Client: The target is a HEPN domain-containing protein: MIPLVELDKIARARLEDAETLFAAGRFDGATYVCGYAVEVALKARICRTLNWPEFPSTGVEFQAYRSFQTHELDVLLRLSGQEPRVKENHFTLWNAVANWKAESRYNVIGTAQPGNSGAMIQATEALLAVL

The starting nanobody, numbered sequentially, is: EVQLVESGGGLVQPGGSLRLSCTASGMIRNILYMGWYRQAPGNQRELAATIFSNGSTLYADSVKGRFTISRDKNTVYLQMNSLKPEDTAVYYCHLGLFSRGRPYEEYWGQGTQVTVSS

Here is the predicted structure of the unmutated complex.
């Protein structure tokens, strides 16, 4: 189980990691890690919505919460209770991150474009404040 | 009280070019992005192009290579080249304001008509 306050710290740390990689021209890694910043921020929002002090982190802990064991950002957004608000009021931000998938760890090197990577990072900064 | 004033729309033949501009005025702080959405009759509003404060850009796949977005302070430009009839739409300027510790805010322009027709 991961405490809510630690989820907030982890989300910020992954965003800062992505910013560092981006500044070094490492756009594939920047995009990959940035998606986890969004994922962890959504998990923190799920905890807030459900009044959970902590989120499952192991296979055993997820057994009662199978729907929550996912990297799919759309699923996590729906479970967070924030999907209508984010898609209506923050669509530009969401559009910049929505296509991220954990499978991007297997992408051919050079797949991430600098423009898309940079837009995703800036959108994630704002998303962490509104989720 | 933020206002967005768009200009540069109009009628153009297929293959032609237009340059849209949008100026934000009022209490403008911490621009996160400026950009353009478009809406054709009977369709949902869709992204055309966005430029973020760090210079990063997003384009719809349908306009990549033909449209170029740029920004100078509070003014955003959309250079539209090789225009096609399917680019016919009302183009809306869009502004996002954000900094840490301040509310995220979005503003929309009134829209400018672009018509691509022979």
């Amino acid at each position: 189980m991961i405490p809510l306050v630690e989820l907030d710290k982890i989300a910020r740390a992954r965003l800062e990691d992505a910013e560092t990689l981006f500044a070094a021209g490492r756009f594939d890694g920047a995009t990959y890690v940035c998606g986890y910043a969004v994922e962890v921020a959504l998990k923190a929002r799920i905890c807030r919505t459900l009044n959970w002090p902590e989120f499952p982190s192991t296979g055993v802990e997820f057994q009662a919460y199978r729907s929550f064991q996912t990297h799919e950002l759309d699923v996590l957004l729906r479970l967070s209770g924030q999907e209508p608000r984010v898609k209506e009021n923050h669509f530009t931000l969401w559009n910049a991150v929505a296509n991220w998938k954990a499978e991007s760890r297997y992408n051919v090197i050079g797949t991430a474009q600098p423009g898309n990577s940079g837009a995703m990072i800036q959108a994630t900064e704002a998303l962490l404040a509104v989720l | 009280e933020v206002q967005l004033v768009e200009s540069g729309g109009g009628l153009v033949q297929p293959g032609g070019s237009l340059r849209l501009s949008c100026t934000a005025s009022g209490m403008i702080r911490n621009i996160l992005y400026m950009g353009w959405y478009r809406q054709a009759p009977g369709n949902q509003r869709e992204l055309a192009a966005t430029i973020f404060s760090n210079g990063s850009t997003l384009y719809a796949d349908s306009v990549k290579g033909r449209f170029t977005i740029s920004r100078d302070k509070n003014t955003v430009y959309l250079q539209m080249n090789s225009l096609k009839p399917e680019d016919t739409a009302v183009y809306y300027c869009h502004l996002g304001l954000f900094s840490r510790g301040r509310p995220y805010e979005e503003y929309w322009g009134q829209g400018t008509q672009v018509t691509v027709s022979s």

Consultant: All structures and changes in binding here are computed predictions, with no measurement to confirm them.

Client: The first trial is S53A/L58A/F98W. On the target, Ser53 hydrogen-bonds to Gln122, Leu58 grazes Ala96, and Phe98 rests against Glu125 and Ala126. What happens?

Consultant: The set is predicted to be damaging, so the start remains the running best. Trp98 keeps the same partners and Ala58 grazes target Asn95, but Ala53 loses the hydrogen bond, which may contribute.

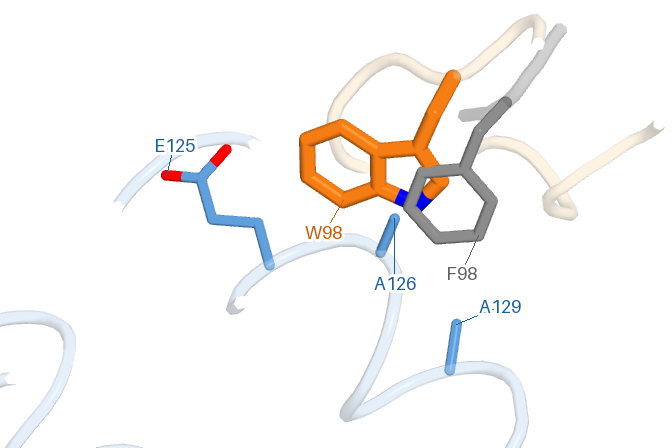
F98W beside target Glu125, Ala126 and Ala129, with the old side chain gray, the new orange and target residues blue. These views use one predicted model apiece and draw its polar contacts as dashes; a bond that most other predictions lack is treated as absent in the text.

Client: What about R100V/Y104N? Arg100 lies near the like-charged target Arg12, and Tyr104 sits against target His90, Leu93 and Val130.

Consultant: This is predicted to be severely damaging, and the binder cannot be placed reliably. Losing the large ring at 104 may outweigh any relief from charge repulsion.

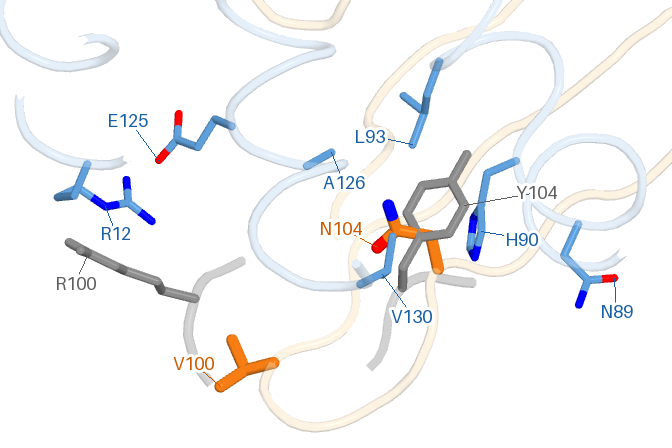
R100V/Y104N with target Arg12, His90, Leu93 and Val130.

Client: And F52Y/F98V? Phe52 contacts target Ala119, while Phe98 covers target Glu125 and Ala126.

Consultant: The pair is predicted to be damaging. Tyr52 keeps Ala119 and adds a hydrogen bond to the backbone of target Thr92, but Val98 makes no lasting contact. Valine is probably too short to reach the helix.

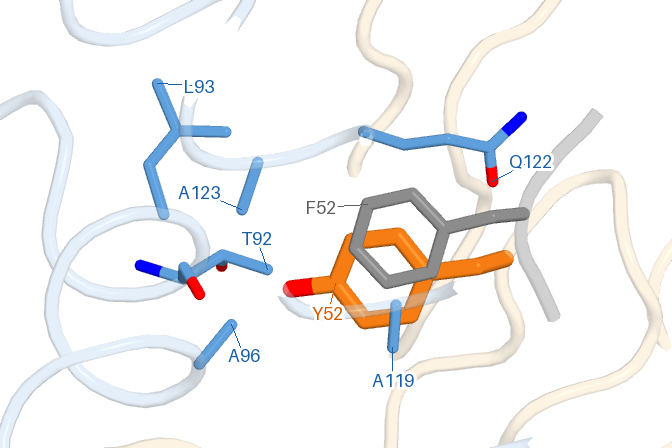
F52Y among target Thr92, Ala119 and Gln122.

Client: F52Q/S56N/Y104F alters the rings on target Ala119 and the His90 patch, plus Ser56, which skims target Gly115 and Ala119. How does it fare?

Consultant: It is predicted to be highly damaging. No dependable arrangement emerges, so the contacts cannot say which substitution is responsible.

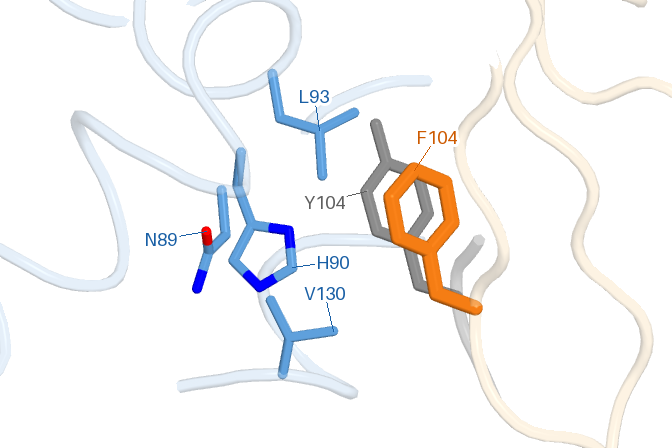
Y104F overlaid on the earlier pose, near target His90, Leu93 and Val130.

Client: What does R100W/E106T do? Arg100 neighbors target Arg12, and Glu106 brushes target Asn89 and His90.

Consultant: The predicted effect is strongly damaging, with the binder's position uncertain. Again, removing the like charge is not enough to help in combination.

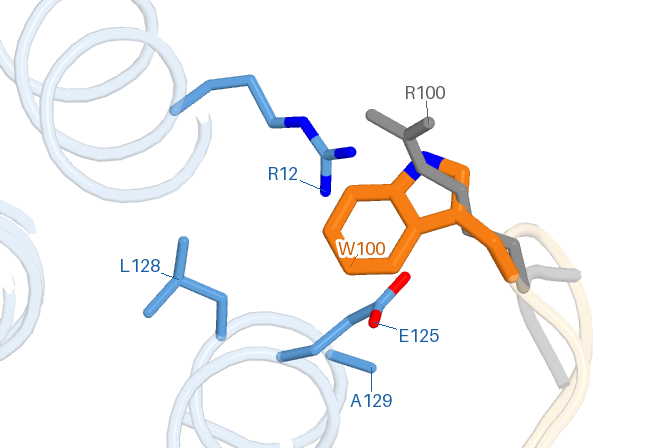
R100W near target Arg12, Glu125 and Leu128.

Client: How about F52L/S56D, where Phe52 leans on target Ala119 and Ser56 lightly meets target Gly115 and Ala119?

Consultant: That is predicted to be very damaging, with no well-defined complex. Leucine offers less surface than a ring, and aspartate may be costly to shield from water here.

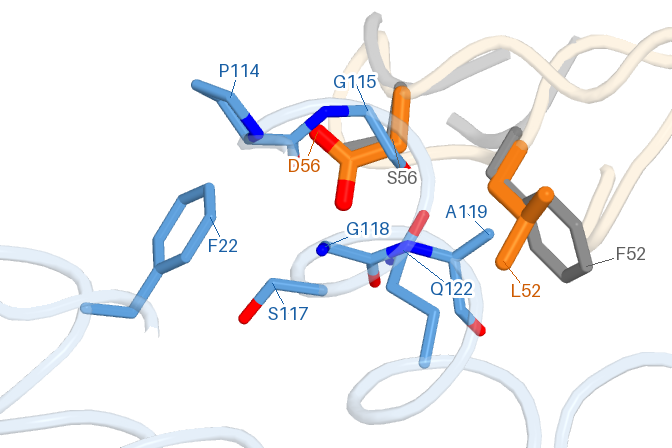
F52L/S56D overlaid on the earlier pose, near target Gly115, Gly118 and Ala119.

Client: Next is Y33Q/N54G/S56I. Tyr33 rests on target Thr92, Asn54 grazes target Gly118, and Ser56 skims target Gly115 and Ala119.

Consultant: It is predicted to be damaging despite new contacts. Gln33 hydrogen-bonds to Thr92 and its backbone, Ile56 lies against target Gly115, Asn116 and Ala119, and binder His94 and Glu106 reach Thr92. However, binder Tyr37 trades its Thr92 hydrogen bond for packing, and Tyr104 leaves target Val130. Those losses may outweigh the gains.

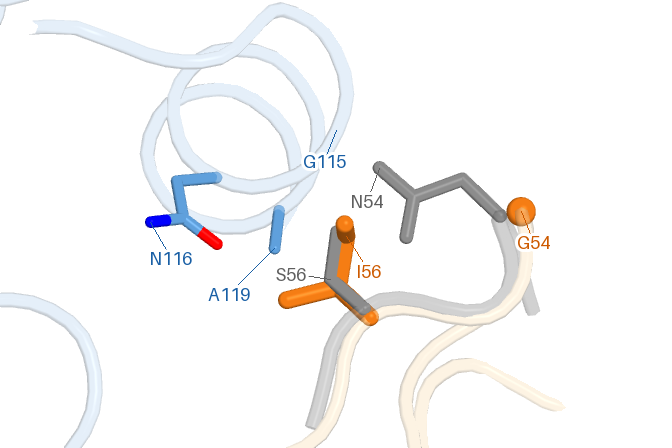
N54G/S56I near target Gly115, Asn116 and Ala119, with the old binder overlaid on the new pose.

Client: And S56R/F98M/Y104H? It replaces the serine near target Gly115 and the rings on the target's Glu125 and His90 patches.

Consultant: These are predicted to be severely damaging together, leaving no reliable placement. Weaker packing by the binder's CDR3 loop is plausible, as is crowding by arginine.

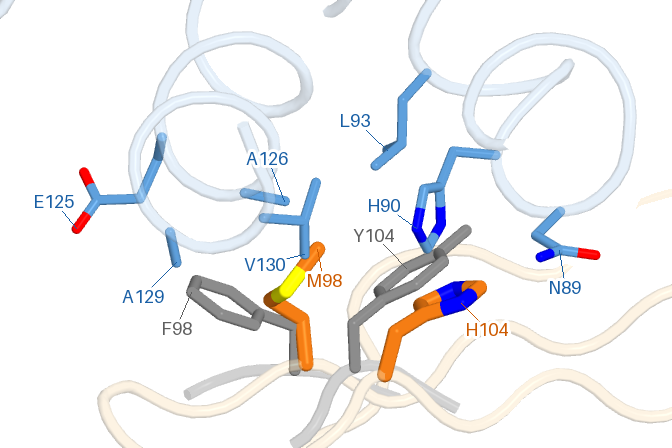
F98M/Y104H overlaid on the earlier pose, near target His90, Leu93, Glu125 and Ala126.

Client: What of Y33D/F52D/S56Y, at the contacts with target Thr92, Ala119 and Gly115, respectively?

Consultant: It is predicted to be highly damaging, and the complex is unresolved. Two carboxylates probably make poor replacements for rings against uncharged residues.

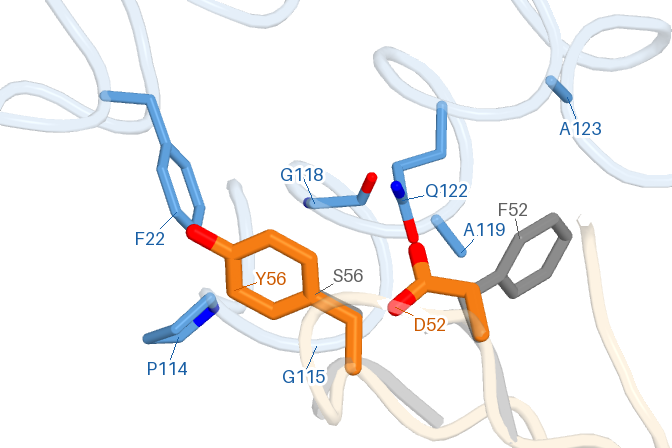
F52D/S56Y overlaid on the earlier pose, near target Gly115, Ala119 and Gln122.

Client: Then F52L/R100V/E106D? Phe52 touches target Ala119, Arg100 is near target Arg12, and Glu106 brushes target Asn89 and His90.

Consultant: A strongly damaging effect is predicted, without a trustworthy pose. Both trials containing Leu52 fare badly, though neither isolates it.

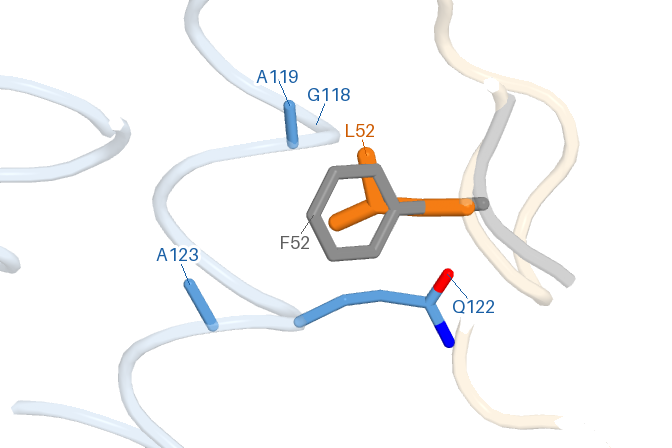
F52L overlaid on the earlier pose, near target Ala119, Gln122 and Ala123.

Client: What about Y33F/F52W/L58N? Tyr33 sits on target Thr92 and Phe52 on target Ala119, while Leu58 grazes target Ala96.

Consultant: This is predicted to be strongly advantageous and becomes the running best. Trp52 spans target Thr92, Leu93 and Ala96 on one helix and Ala119, Gln122 and Ala123 on another. Phe33 keeps Thr92, Asn58 makes only glancing contacts, and binder Leu47 gains target Asn95. The broad indole bridging two helices is the likeliest explanation, although three substitutions arrive together.

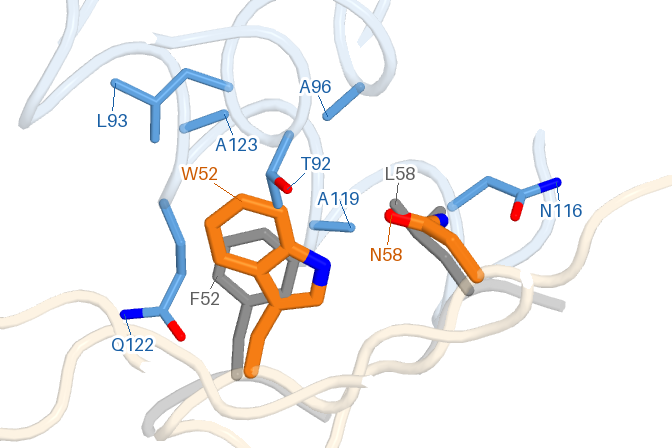
F52W/L58N among target Thr92, Leu93, Ala96, Ala119 and Ala123.

Client: F33Y/W52F restores the original rings where Phe33 meets target Thr92 and Trp52 spans the helices. What follows?

Consultant: The reversal is predicted to be damaging. Tyr33 touches target Thr92 and Leu93, but Phe52 reaches only Ala96 and Ala119, and the backbone of binder Asn54 loses its hydrogen bond to target Gln122. Since Asn58 stays, the Phe33 and Trp52 pair matters, probably through the larger ring.

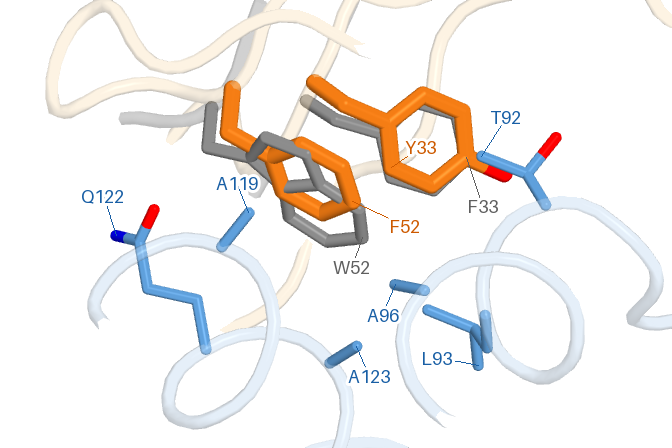
F33Y/W52F among target Thr92, Leu93, Ala96 and Ala119.

Client: And S53H/S56N/R100Q? Ser53 hydrogen-bonds to target Gln122, Ser56 now bonds to the backbone of target Gly115, and Arg100 lies against target Arg12.

Consultant: The trio is predicted to be very damaging, with no settled binding geometry. Larger side chains may not fit where the serines make their bonds.

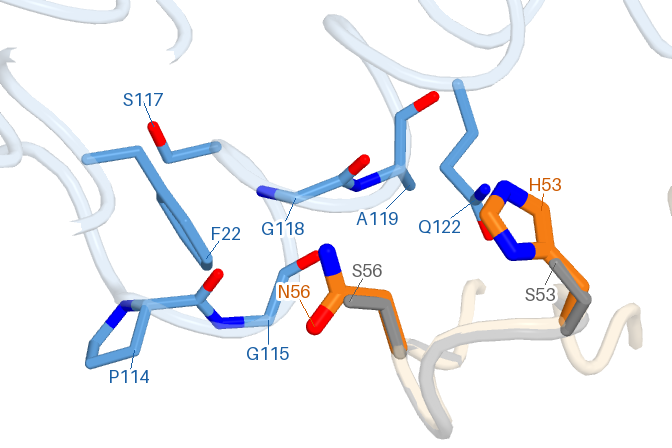
S53H/S56N overlaid on the earlier pose, near target Gly115, Gly118 and Gln122.

Client: How does S56G/E106S fare? Ser56 has that bond to target Gly115, and Glu106 brushes target Asn89 and His90.

Consultant: It is predicted to be advantageous, and both substitutions join the running best. Gly56 only skims target Gly115, Gly118 and Ala119, Ser106 has no lasting partner, and binder Tyr104 loses a contact with target Ala126. The contacts do not explain the gain.

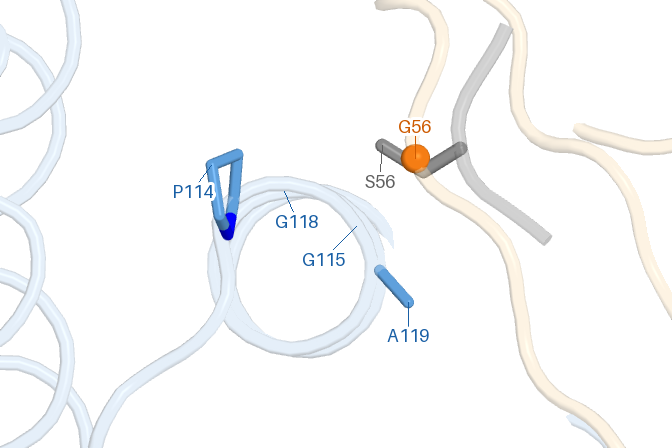
S56G beside target Gly115, Gly118 and Ala119.

Client: What about L32K/W52I? Leu32 rests on target Gln122, and Trp52 bridges the two target helices.

Consultant: This pair is predicted to be severely damaging, and the binder finds no clear position. Isoleucine probably cannot span the gap, and lysine may disturb the packing nearby.

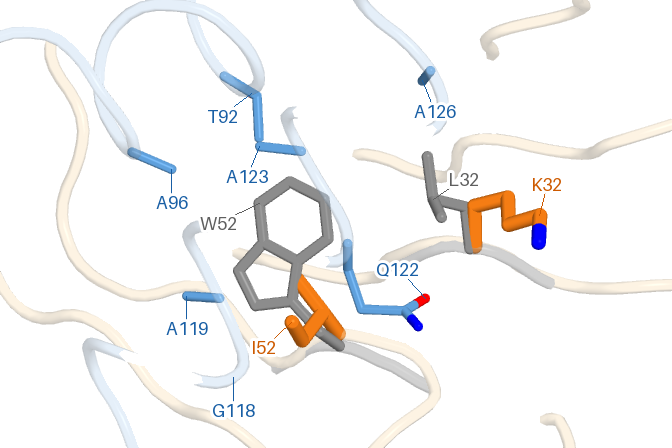
L32K/W52I overlaid on the earlier pose, near target Thr92, Ala119 and Gln122.

Client: Next is F33T/S53Y/T57I. Phe33 now contacts target Thr92 and Leu93, Ser53 bonds to target Gln122, and Thr57 shares a backbone-to-backbone hydrogen bond with target Gly115.

Consultant: It is predicted to be highly damaging. Ile57 keeps its bond and Tyr53 holds Gln122 through its own backbone, but Thr33 loses steady contact. Binder Tyr37 and His94 each lose a hydrogen bond to Thr92, and Leu47 leaves target Asn95. The ring at 33 may support that whole cluster.

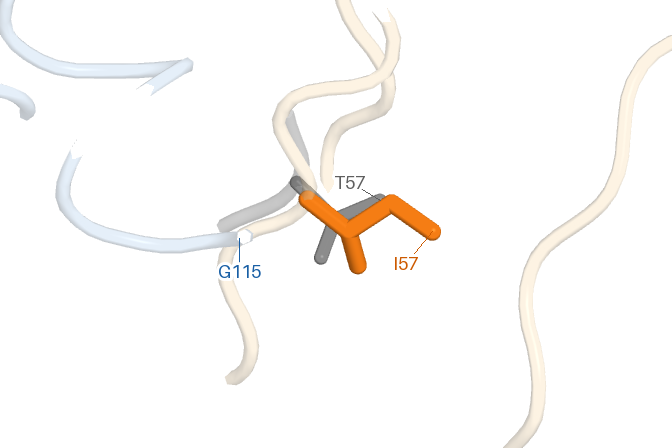
T57I beside target Gly115.

Client: And T57L/S99G? Thr57 has that backbone bond to target Gly115, while Ser99 has no regular target partner.

Consultant: The two are predicted to be advantageous together and are carried forward. Leu57 keeps the bond, and its backbone adds another to target Asn116. Binder Arg100 no longer lies against target Arg12, while Phe33 loses target Leu93. The added bond and reduced repulsion may both help, but neither substitution is isolated.

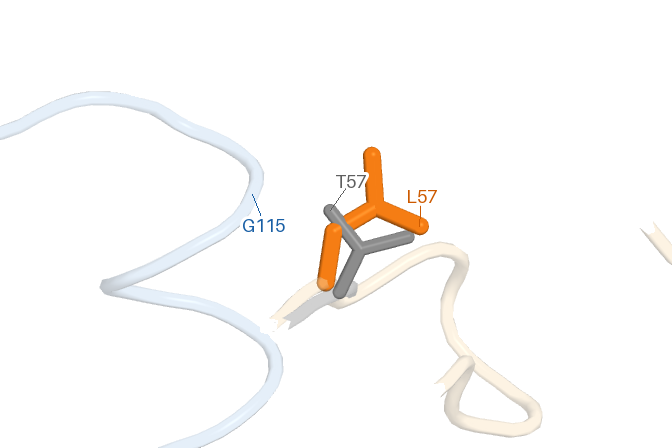
T57L beside target Gly115.

Client: Which design is best overall?

Consultant: The one carrying Y33F/F52W/S56G/T57L/L58N/S99G/E106S, predicted to bind far better than the start, with a confidently modelled interface: EVQLVESGGGLVQPGGSLRLSCTASGMIRNILFMGWYRQAPGNQRELAATIWSNGGLNYADSVKGRFTISRDKNTVYLQMNSLKPEDTAVYYCHLGLFGRGRPYESYWGQGTQVTVSS

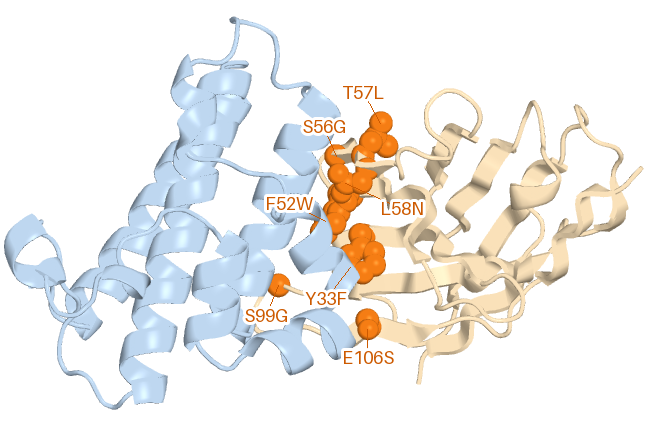
The final complex, with the target pale blue, the binder pale orange and side chains that differ from the start as orange spheres.

Client: What does this target want from a binder?

Consultant: The predictions favor aromatic side chains against its helices: Trp52 between target Thr92 and Ala119, Phe33 on target Thr92, Phe98 on target Glu125, Ala126 and Ala129, and Tyr104 on target His90, Leu93 and Val130. Hydrogen bonds surround these rings, from binder Tyr37 and His94 to target Thr92, from Ser53 and the Asn54 backbone to target Gln122, and from the Leu57 backbone to target Gly115 and Asn116.

They also favor small residues at binder positions 53 and 56. They argue against replacing the rings with smaller or charged groups, or giving up ring packing for extra hydrogen bonds. Every trial combines substitutions, so each preference at a single position remains an inference.